# Reading side-chain changes in a nanobody against an IrrE-like domain

The target is an IrrE N-terminal-like domain-containing protein from the bacterial candidate phyla. The site spans helices, strands and neighbouring loops, and the binder is a 124-residue nanobody.

Target sequence: MPSTNSLLDKLSSQFPELHFVEGNRFHWQPTKKTIQYDLSDTSFDAHLLHEASHAVLKHTSYQRDIDLIKMERDAWEYAKVTLGPQFDVIIPAAIIHNDMDTYRDWLHERSTCPTCKATGLQIQKKLYQCISCRQTWRVNDARICALRRYKIT

Starting nanobody: QVQLQESGGGLVQAGGSLRLSCAASGRTSNIILMGWFRQAPGKEREFVAAIFLEIGERYDADSVKGRFAISRDNAKNTVYLQMNSLKPEDTAVYYCAAIDLVLVDTTSEFEVYWGQGTQVTVSS

The two are predicted to dock like this:
């Protein structure tokens, strides 16, 4: 099947309640039922199906960092197994692996205890506690900028 | 509420391998993380490895990185610790841990359930 415009037309027809807007990144906006897409992306079809999968799965907010990992994994699985075959798109495993690695790295950086290096669990939106030494620490919101962590005694 | 059954410990020569198992039973639906700790005589219990059950993300202590691997079988509510290239300093009682997360208002609290431990002895 040909290019990004053909897939975009097919998705718009299949999901008339969804809005597709050109921008500079791929992003699902649940409150506006809007998928932003980036025409310059060399993996356009894969990323478009990924965002469409968030829409079909009705992904909105999440409470814990591990829930975001589940949502991203589930969106990629749905794109690969369901939407890909339906719209005649093959999603290379490397794209999925590389994207999921960014989320896994983000989780590891936030959840590793700064004192004893054991695993921490999120007890509030920006607060972790170590399962071993019980040290607590705050994390900033950033996934795509420098992570900062602050111990709280 | 949560019971942990450990197995697989024993005596092994340095450089050898062992595989520990820990099966969880009881009220396991809220267990989000399982792992292993160890305690050598006269020392504090130390973290060895952990795995998030649903997402499969793994953690290991620096002292065992590259030698130990934690894995899971969610159908059996079981985690495993594959221990390779064992050293005498790995000698300890190994305790399985299961972590239950409870939501309270805008915060979570967690409890740690412990197994009874299995002895690992590494001779030189």
């Amino acid at each position: 099947m040909p290019s990004t415009n053909s897939l975009l037309d097919k998705l718009s027809s299949q999901f008339p309640e969804l809005h597709f807007v050109e921008g500079n990144r791929f992003h699902w906006q649940p409150t506006k039922k809007t998928i932003q897409y980036d025409l310059s992306d060399t993996s356009f079809d894969a990323h478009l199906l990924h965002e469409a999968s968030h829409a079909v799965l009705k992904h909105t907010s999440y409470q814990r960092d591990i829930d975001l990992i589940k949502m991203e994994r589930d969106a990629w699985e749905y794109a690969k197994v369901t939407l890909g075959p339906q719209f005649d798109v093959i999603i290379p495993a490397a794209i999925i692996h590389n994207d999921m690695d960014t989320y896994r790295d983000w989780l590891h950086e936030r959840s590793t205890c700064p004192t004893c290096k054991a695993t921490g669990l999120q007890i509030q939106k920006k607060l972790y506690q170590c399962i071993s030494c019980r040290q607590t620490w705050r994390v900033n919101d950033a996934r795509i900028c420098a992570l900062r962590r602050y111990k709280i005694t | 509420q949560v019971q942990l059954q450990e197995s697989g410990g024993g005596l092994v020569q340095a450089g050898g391998s062992l595989r520990l198992s820990c099966a969880a039973s009881g009220r396991t639906s809220n267990i989000i993380l399982m792992g292993w700790f160890r305690q050598a005589p006269g020392k504090e219990r130390e973290f060895v490895a952990a795995i998030f059950l649903e997402i499969g993300e793994r953690y290991d202590a620096d002292s065992v990185k590259g030698r130990f691997a934690i894995s899971r079988d969610n159908a059996k509510n079981t985690v495993y610790l594959q221990m390779n290239s064992l050293k005498p300093e790995d000698t300890a009682v190994y305790y399985c841990a299961a972590i239950d997360l409870v939501l309270v208002d805008t915060t979570s609290e967690f409890e740690v359930y412990w197994g009874q431990g299995t002895q690992v002895t590494v001779s030189s």

Numbering runs sequentially along each chain, without an antibody scheme. All structures and binding changes are computed, not measured. Each variant is built on and compared with the template, the best design so far. Substitutions are always in the binder.

## S108N

In CDR3, S108 rests against target I123, and their backbones share a hydrogen bond. The variant ranks worse. Asparagine keeps both interactions, while binder L33 loses target T119; the local contacts do not explain the decline.

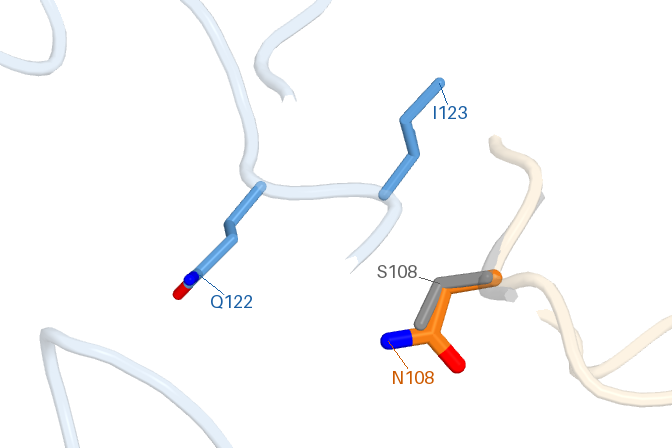
S108N near target Q122 and I123, with the old side chain gray, the new one orange and target residues blue. Here and below, any dashes link polar atoms that lie close in one sampled model; the text counts only contacts that most of the models share.

## F52L + E54R + I55K + Y59H

These CDR2 positions cover much of the site: F52 touches target I66 and L121, E54 pairs with K70, I55 contacts I66, I69 and K70, and Y59 meets H108, S111 and T119. The substitutions are predicted to impair binding severely, and no reliable pose emerges. Placing positive charges beside target K70 is a plausible cause.

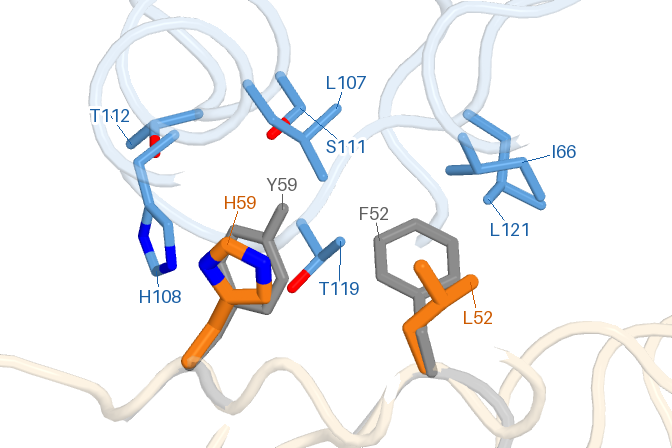
Y59H and F52L overlaid on the earlier pose, near target I66, H108, T119 and L121.

## L33M + M34Y + T107R + F110I

In CDR1, L33 touches target T119 and I131, while M34 has no lasting contact. In CDR3, T107 meets target Q124, and F110 lies against L121, I123, Q129, I131 and R134. The modelled interaction gets stronger, and this variant becomes the template.

M33 additionally reaches target L121, R107 leans on I123, and I110 makes a backbone hydrogen bond to R134. Binder E54 also gains a salt bridge to target R64. A closer fit to the strands may help, but no substitution can be credited individually.

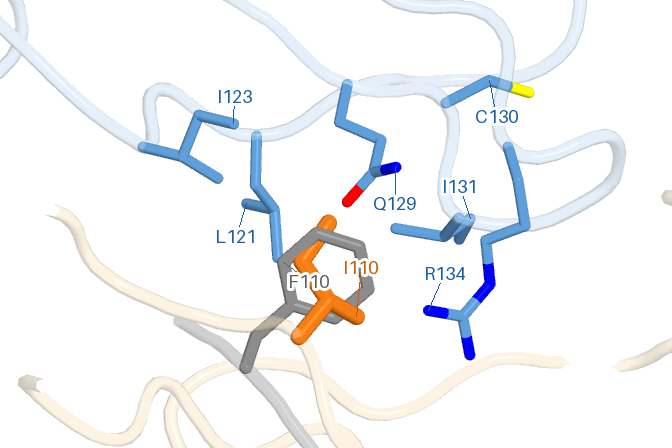
F110I among target L121, I123, Q129, I131 and R134.

## F52L + Y59L + L101M + S108R

In the template, F52 touches target I66, Y59 touches T119, L101 touches L121, and S108 bonds to I123. The combination is predicted to be harmless but brings no gain, so it is not kept. L52 and R108 only graze the target, L59 meets target H108, and M101 retains L121. These positions seem to have some latitude, although opposing effects could cancel.

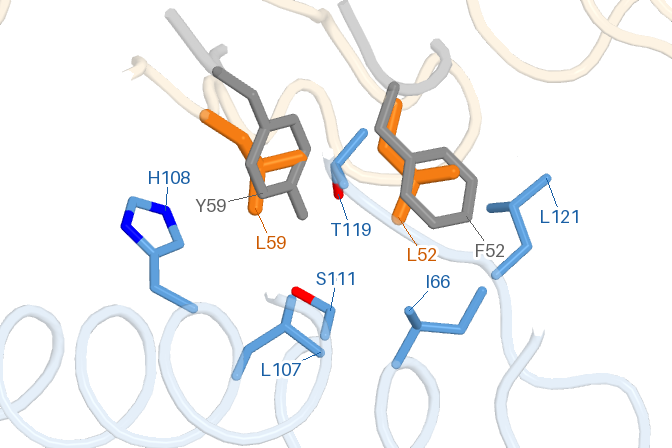
Y59L and F52L near target I66, H108, T119 and L121.

## E54W + I55D + R107V + S108D

E54 forms salt bridges with target R64 and K70, I55 contacts I66 and K70, and both R107 and S108 touch I123. This set is expected to reduce affinity greatly, and its pose is uncertain. Removing the salt bridges while putting a charge against nonpolar target I66 may be too costly.

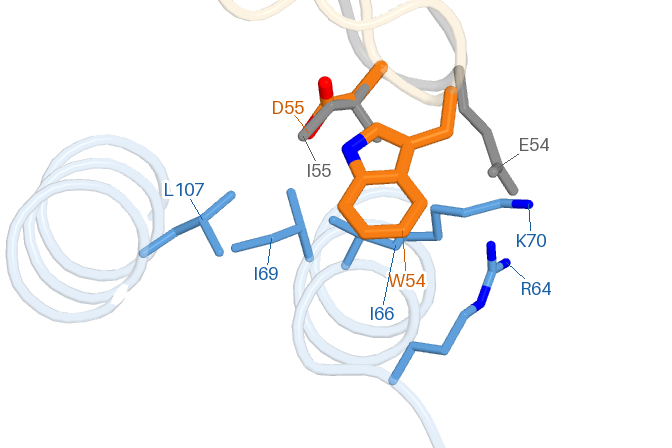
E54W and I55D overlaid on the earlier pose, near target R64, I66, I69 and K70.

## T106Y

T106 in CDR3 only brushes target Q124. The variant ranks about level with the template, which stays. Tyrosine finds no steady partner, suggesting that this position contributes little, even though nearby contacts shift.

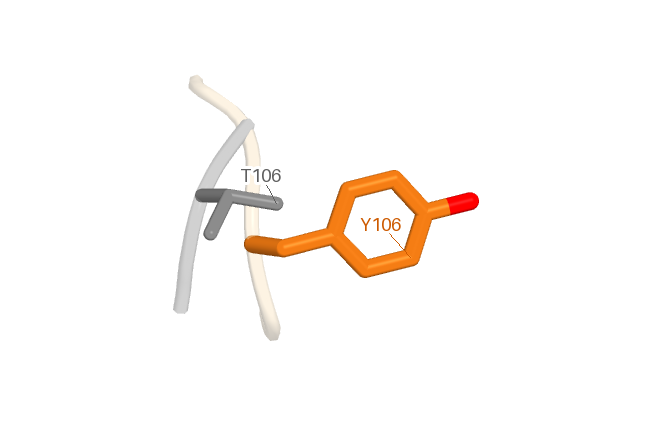
T106Y with the old binder overlaid on the new pose and no target residue close enough to draw.

## I55L + I99L + S108Y + V112D

I55 contacts target I66 and K70, I99 touches L121, S108 bonds to I123, and V112 grazes I131 and R134. The modelled interaction gets weaker.

Yet L55 adds target I69 and R73, L99 adds I131, Y108 keeps the backbone bond, and D112 forms a salt bridge with R134. Binder I110 loses its own bond to R134, which may offset these gains. Extra contacts need not mean a better fit.

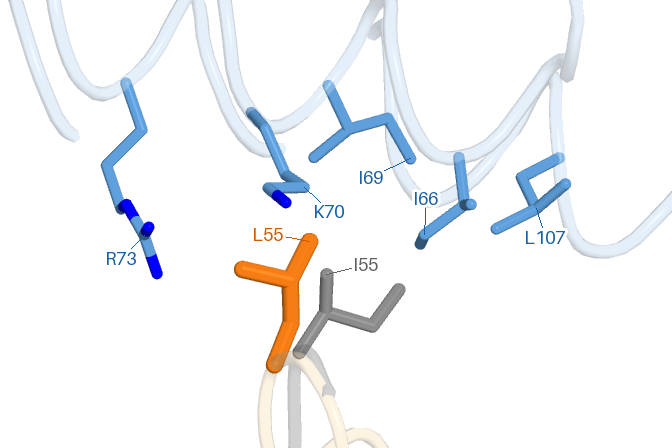
I55L beside target I66, I69, K70 and R73.

## M33L + F52N + E57F + R107T

M33 spans target T119, L121 and I131, F52 touches I66, E57 touches R104, and R107 touches I123. Together the substitutions are predicted to be harmful. F57 spreads over target R104, L107 and H108, but L33 keeps only L121, and N52 and T107 make marginal contact. Thinner packing at those positions probably outweighs the gain.

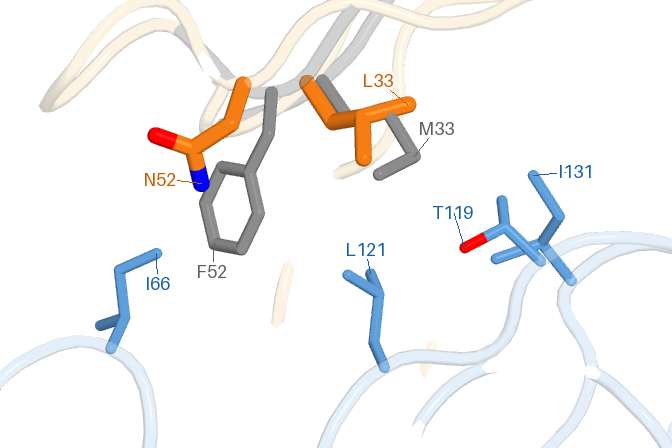
M33L and F52N near target I66, T119, L121 and I131.

## M33W + F52W + Y59R + R107K

M33 and Y59 share target T119, with M33 also touching L121 and I131; F52 contacts I66, and R107 contacts I123. The variant ranks far worse and cannot be placed with confidence. The tryptophans may crowd the interface, and arginine may be unwelcome near target R104, but these effects cannot be separated.

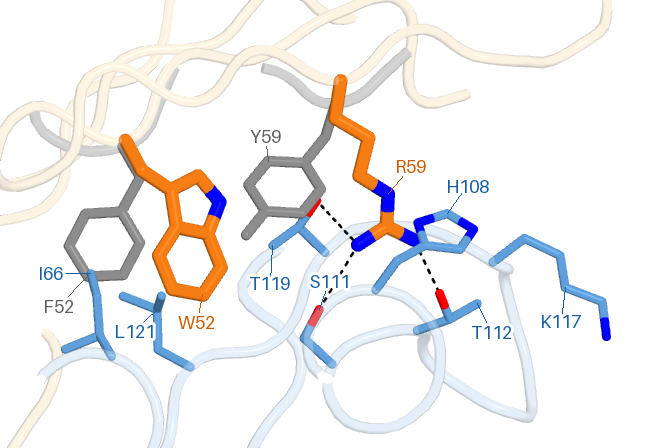
Y59R and F52W near target I66, H108, T119 and L121.

## E54Q

E54 bridges target R64 and K70 and touches I66, although the like-charged target D67 is close. This single substitution is predicted to impair binding sharply, leaving no dependable pose. Glutamine has nearly the same shape as glutamate but no charge, so attraction to the basic pair is probably what matters.

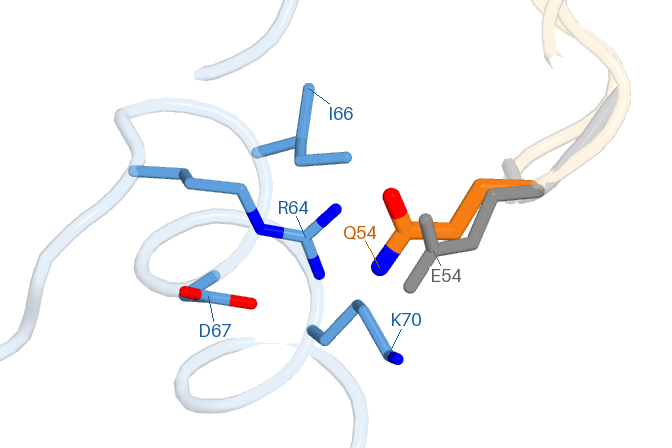
E54Q overlaid on the earlier pose, near target R64, I66, D67 and K70.

## I55L + L101F + T106V + V112I

I55 contacts target I66 and K70, and L101 contacts L121; T106 grazes Q124, and V112 grazes I131 and R134. The modelled interaction becomes much weaker.

L55 adds target I69 and F101 adds Q122, while V106 and I112 remain peripheral. However, binder R107 loses its contact with target I123, and S108 loses its backbone bond there. The bulkier F101 may displace CDR3, though T106Y lost these same interactions without a penalty. Both variants containing I55L have declined, so it is also suspect.

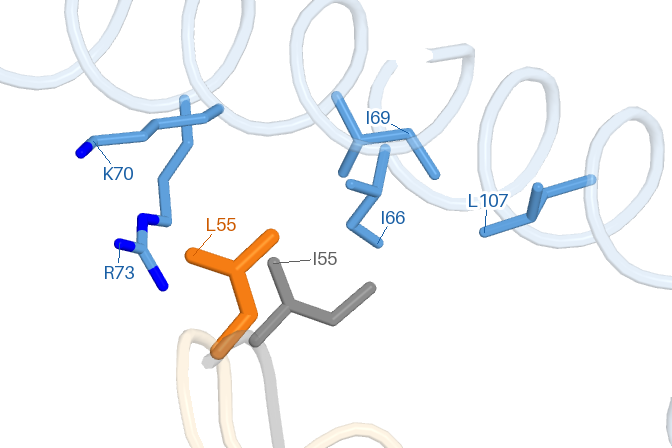
I55L near target I66, I69, K70 and R73.

## I32A + E57M + D100K + S108N

I32 touches target L121, E57 lies against R104, D100 has no stable partner, and S108 bonds to I123. This combination is expected to enhance affinity and becomes the template.

A32 still touches target L121, M57 packs against L107 and H108, and N108 hydrogen-bonds to the backbone of I123. Binder Y59 regains its bond to target S111. Methionine may suit the nonpolar part of this helix, but its effect is not isolated. S108N ranked worse alone on the starting design, so it is either carried by the other changes or dependent on context.

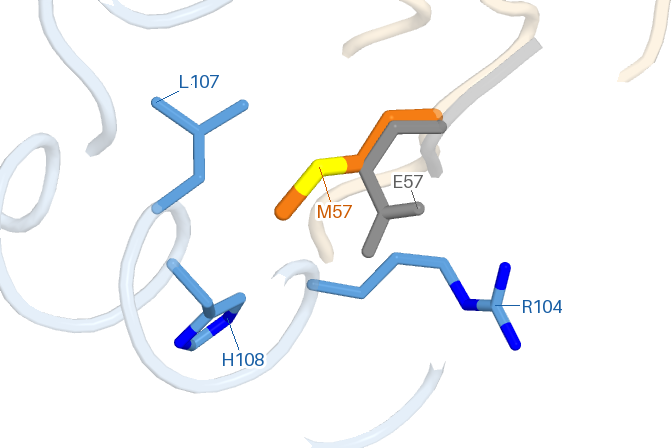
E57M beside target R104, L107 and H108.

## N30D

N30 in CDR1 has no persistent contact with the target. Predicted binding is essentially unchanged, and the template is retained. Aspartate also lacks a partner, so its charge probably sits too far away to matter.

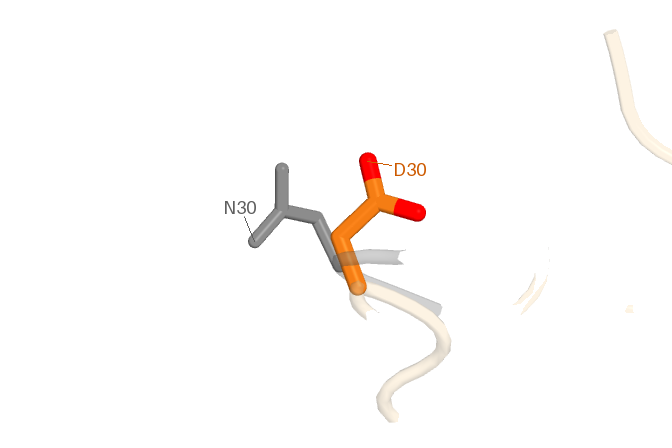
N30D, with no target residue near enough to draw.

## M33F + E54R + I99R + L101P

M33, I99 and L101 all touch target L121, the first two also reach I131, and E54 pairs with R64 and K70. The set is predicted to be very harmful, with no trustworthy pose. Charge reversal at 54 could be enough, given E54Q. Arginine against a nonpolar patch and proline within CDR3 may add to the cost.

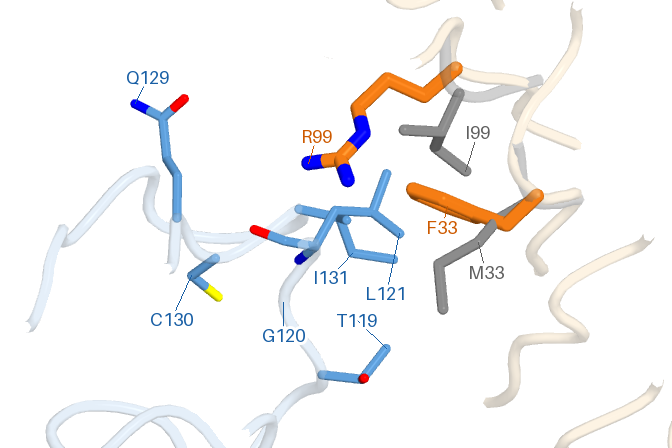
I99R and M33F overlaid on the earlier pose, near target T119, L121 and I131.

## E54W + L101W + N108F + V112M

E54 holds its salt bridges to target R64 and K70, L101 touches L121, N108 bonds to I123, and V112 skims I131 and R134. The variant ranks worse.

W54 packs along target I66, I69, K70 and R73, W101 hydrogen-bonds to the backbone of Q122, and both W101 and F108 reach R64. M112 stays marginal. This broad aromatic packing may preserve a pose without fully replacing the salt bridges.

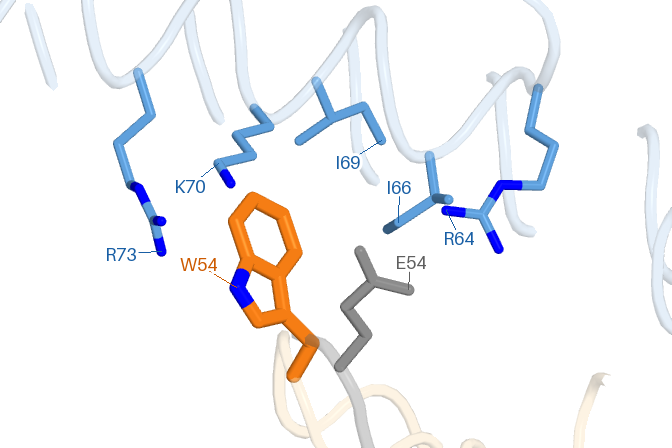
E54W against target R64, I66, I69, K70 and R73.

## Y59F

Y59 touches target H108 and T119 and hydrogen-bonds to S111. Removing its hydroxyl is predicted to improve binding, and the substitution is kept. F59 now lies against target R104, L107 and H108, while binder A50 and F52 gain T119. The ring apparently settles better on the helix without the hydroxyl, enough to outweigh the lost bond.

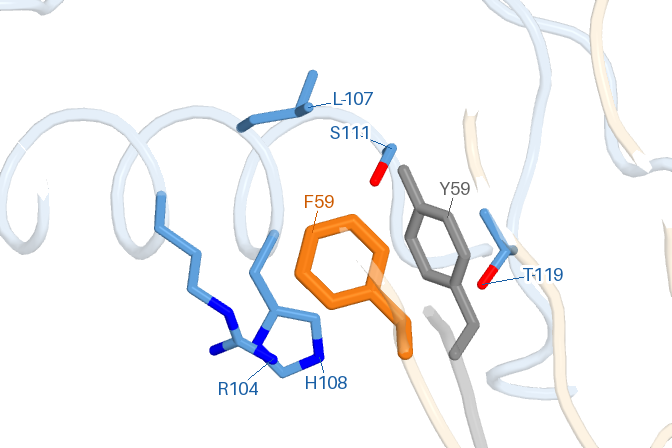
Y59F near target R104, L107, H108, S111 and T119.

## The final design

The best design carries I32A + L33M + M34Y + E57M + Y59F + D100K + T107R + S108N + F110I. It ranks far better than the start and has a confidently predicted interface.

Final nanobody: QVQLQESGGGLVQAGGSLRLSCAASGRTSNIAMYGWFRQAPGKEREFVAAIFLEIGMRFDADSVKGRFAISRDNAKNTVYLQMNSLKPEDTAVYYCAAIKLVLVDTRNEIEVYWGQGTQVTVSS

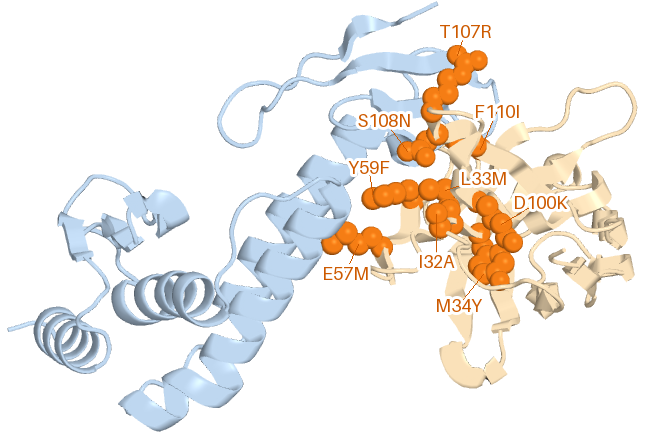
The final complex, with the target pale blue, the binder pale orange and side chains that differ from the start as orange spheres.

## What this target wants

The predictions favor a negative charge at binder position 54, facing target R64 and K70, with I55 packed beside it on I66 and I69. They favor phenylalanine over tyrosine at 59, against target R104, L107 and H108. Nonpolar F52 and M57 accompany it, though neither was tested alone.

Around target L121, I123 and I131, the favored designs use medium-sized hydrophobic side chains at binder 33, 99, 101 and 110, supported by framework F37 and F47. Binder 108 and 110 add hydrogen bonds to target I123 and R134, respectively. Binder 30 and 106 appear to matter little.

Above all, the predictions argue against neutralizing or reversing the charge at 54. More tentatively, since the evidence comes from combinations, they disfavor replacing I55, putting a charge at 99, or adding bulky aromatics at 33 and 101.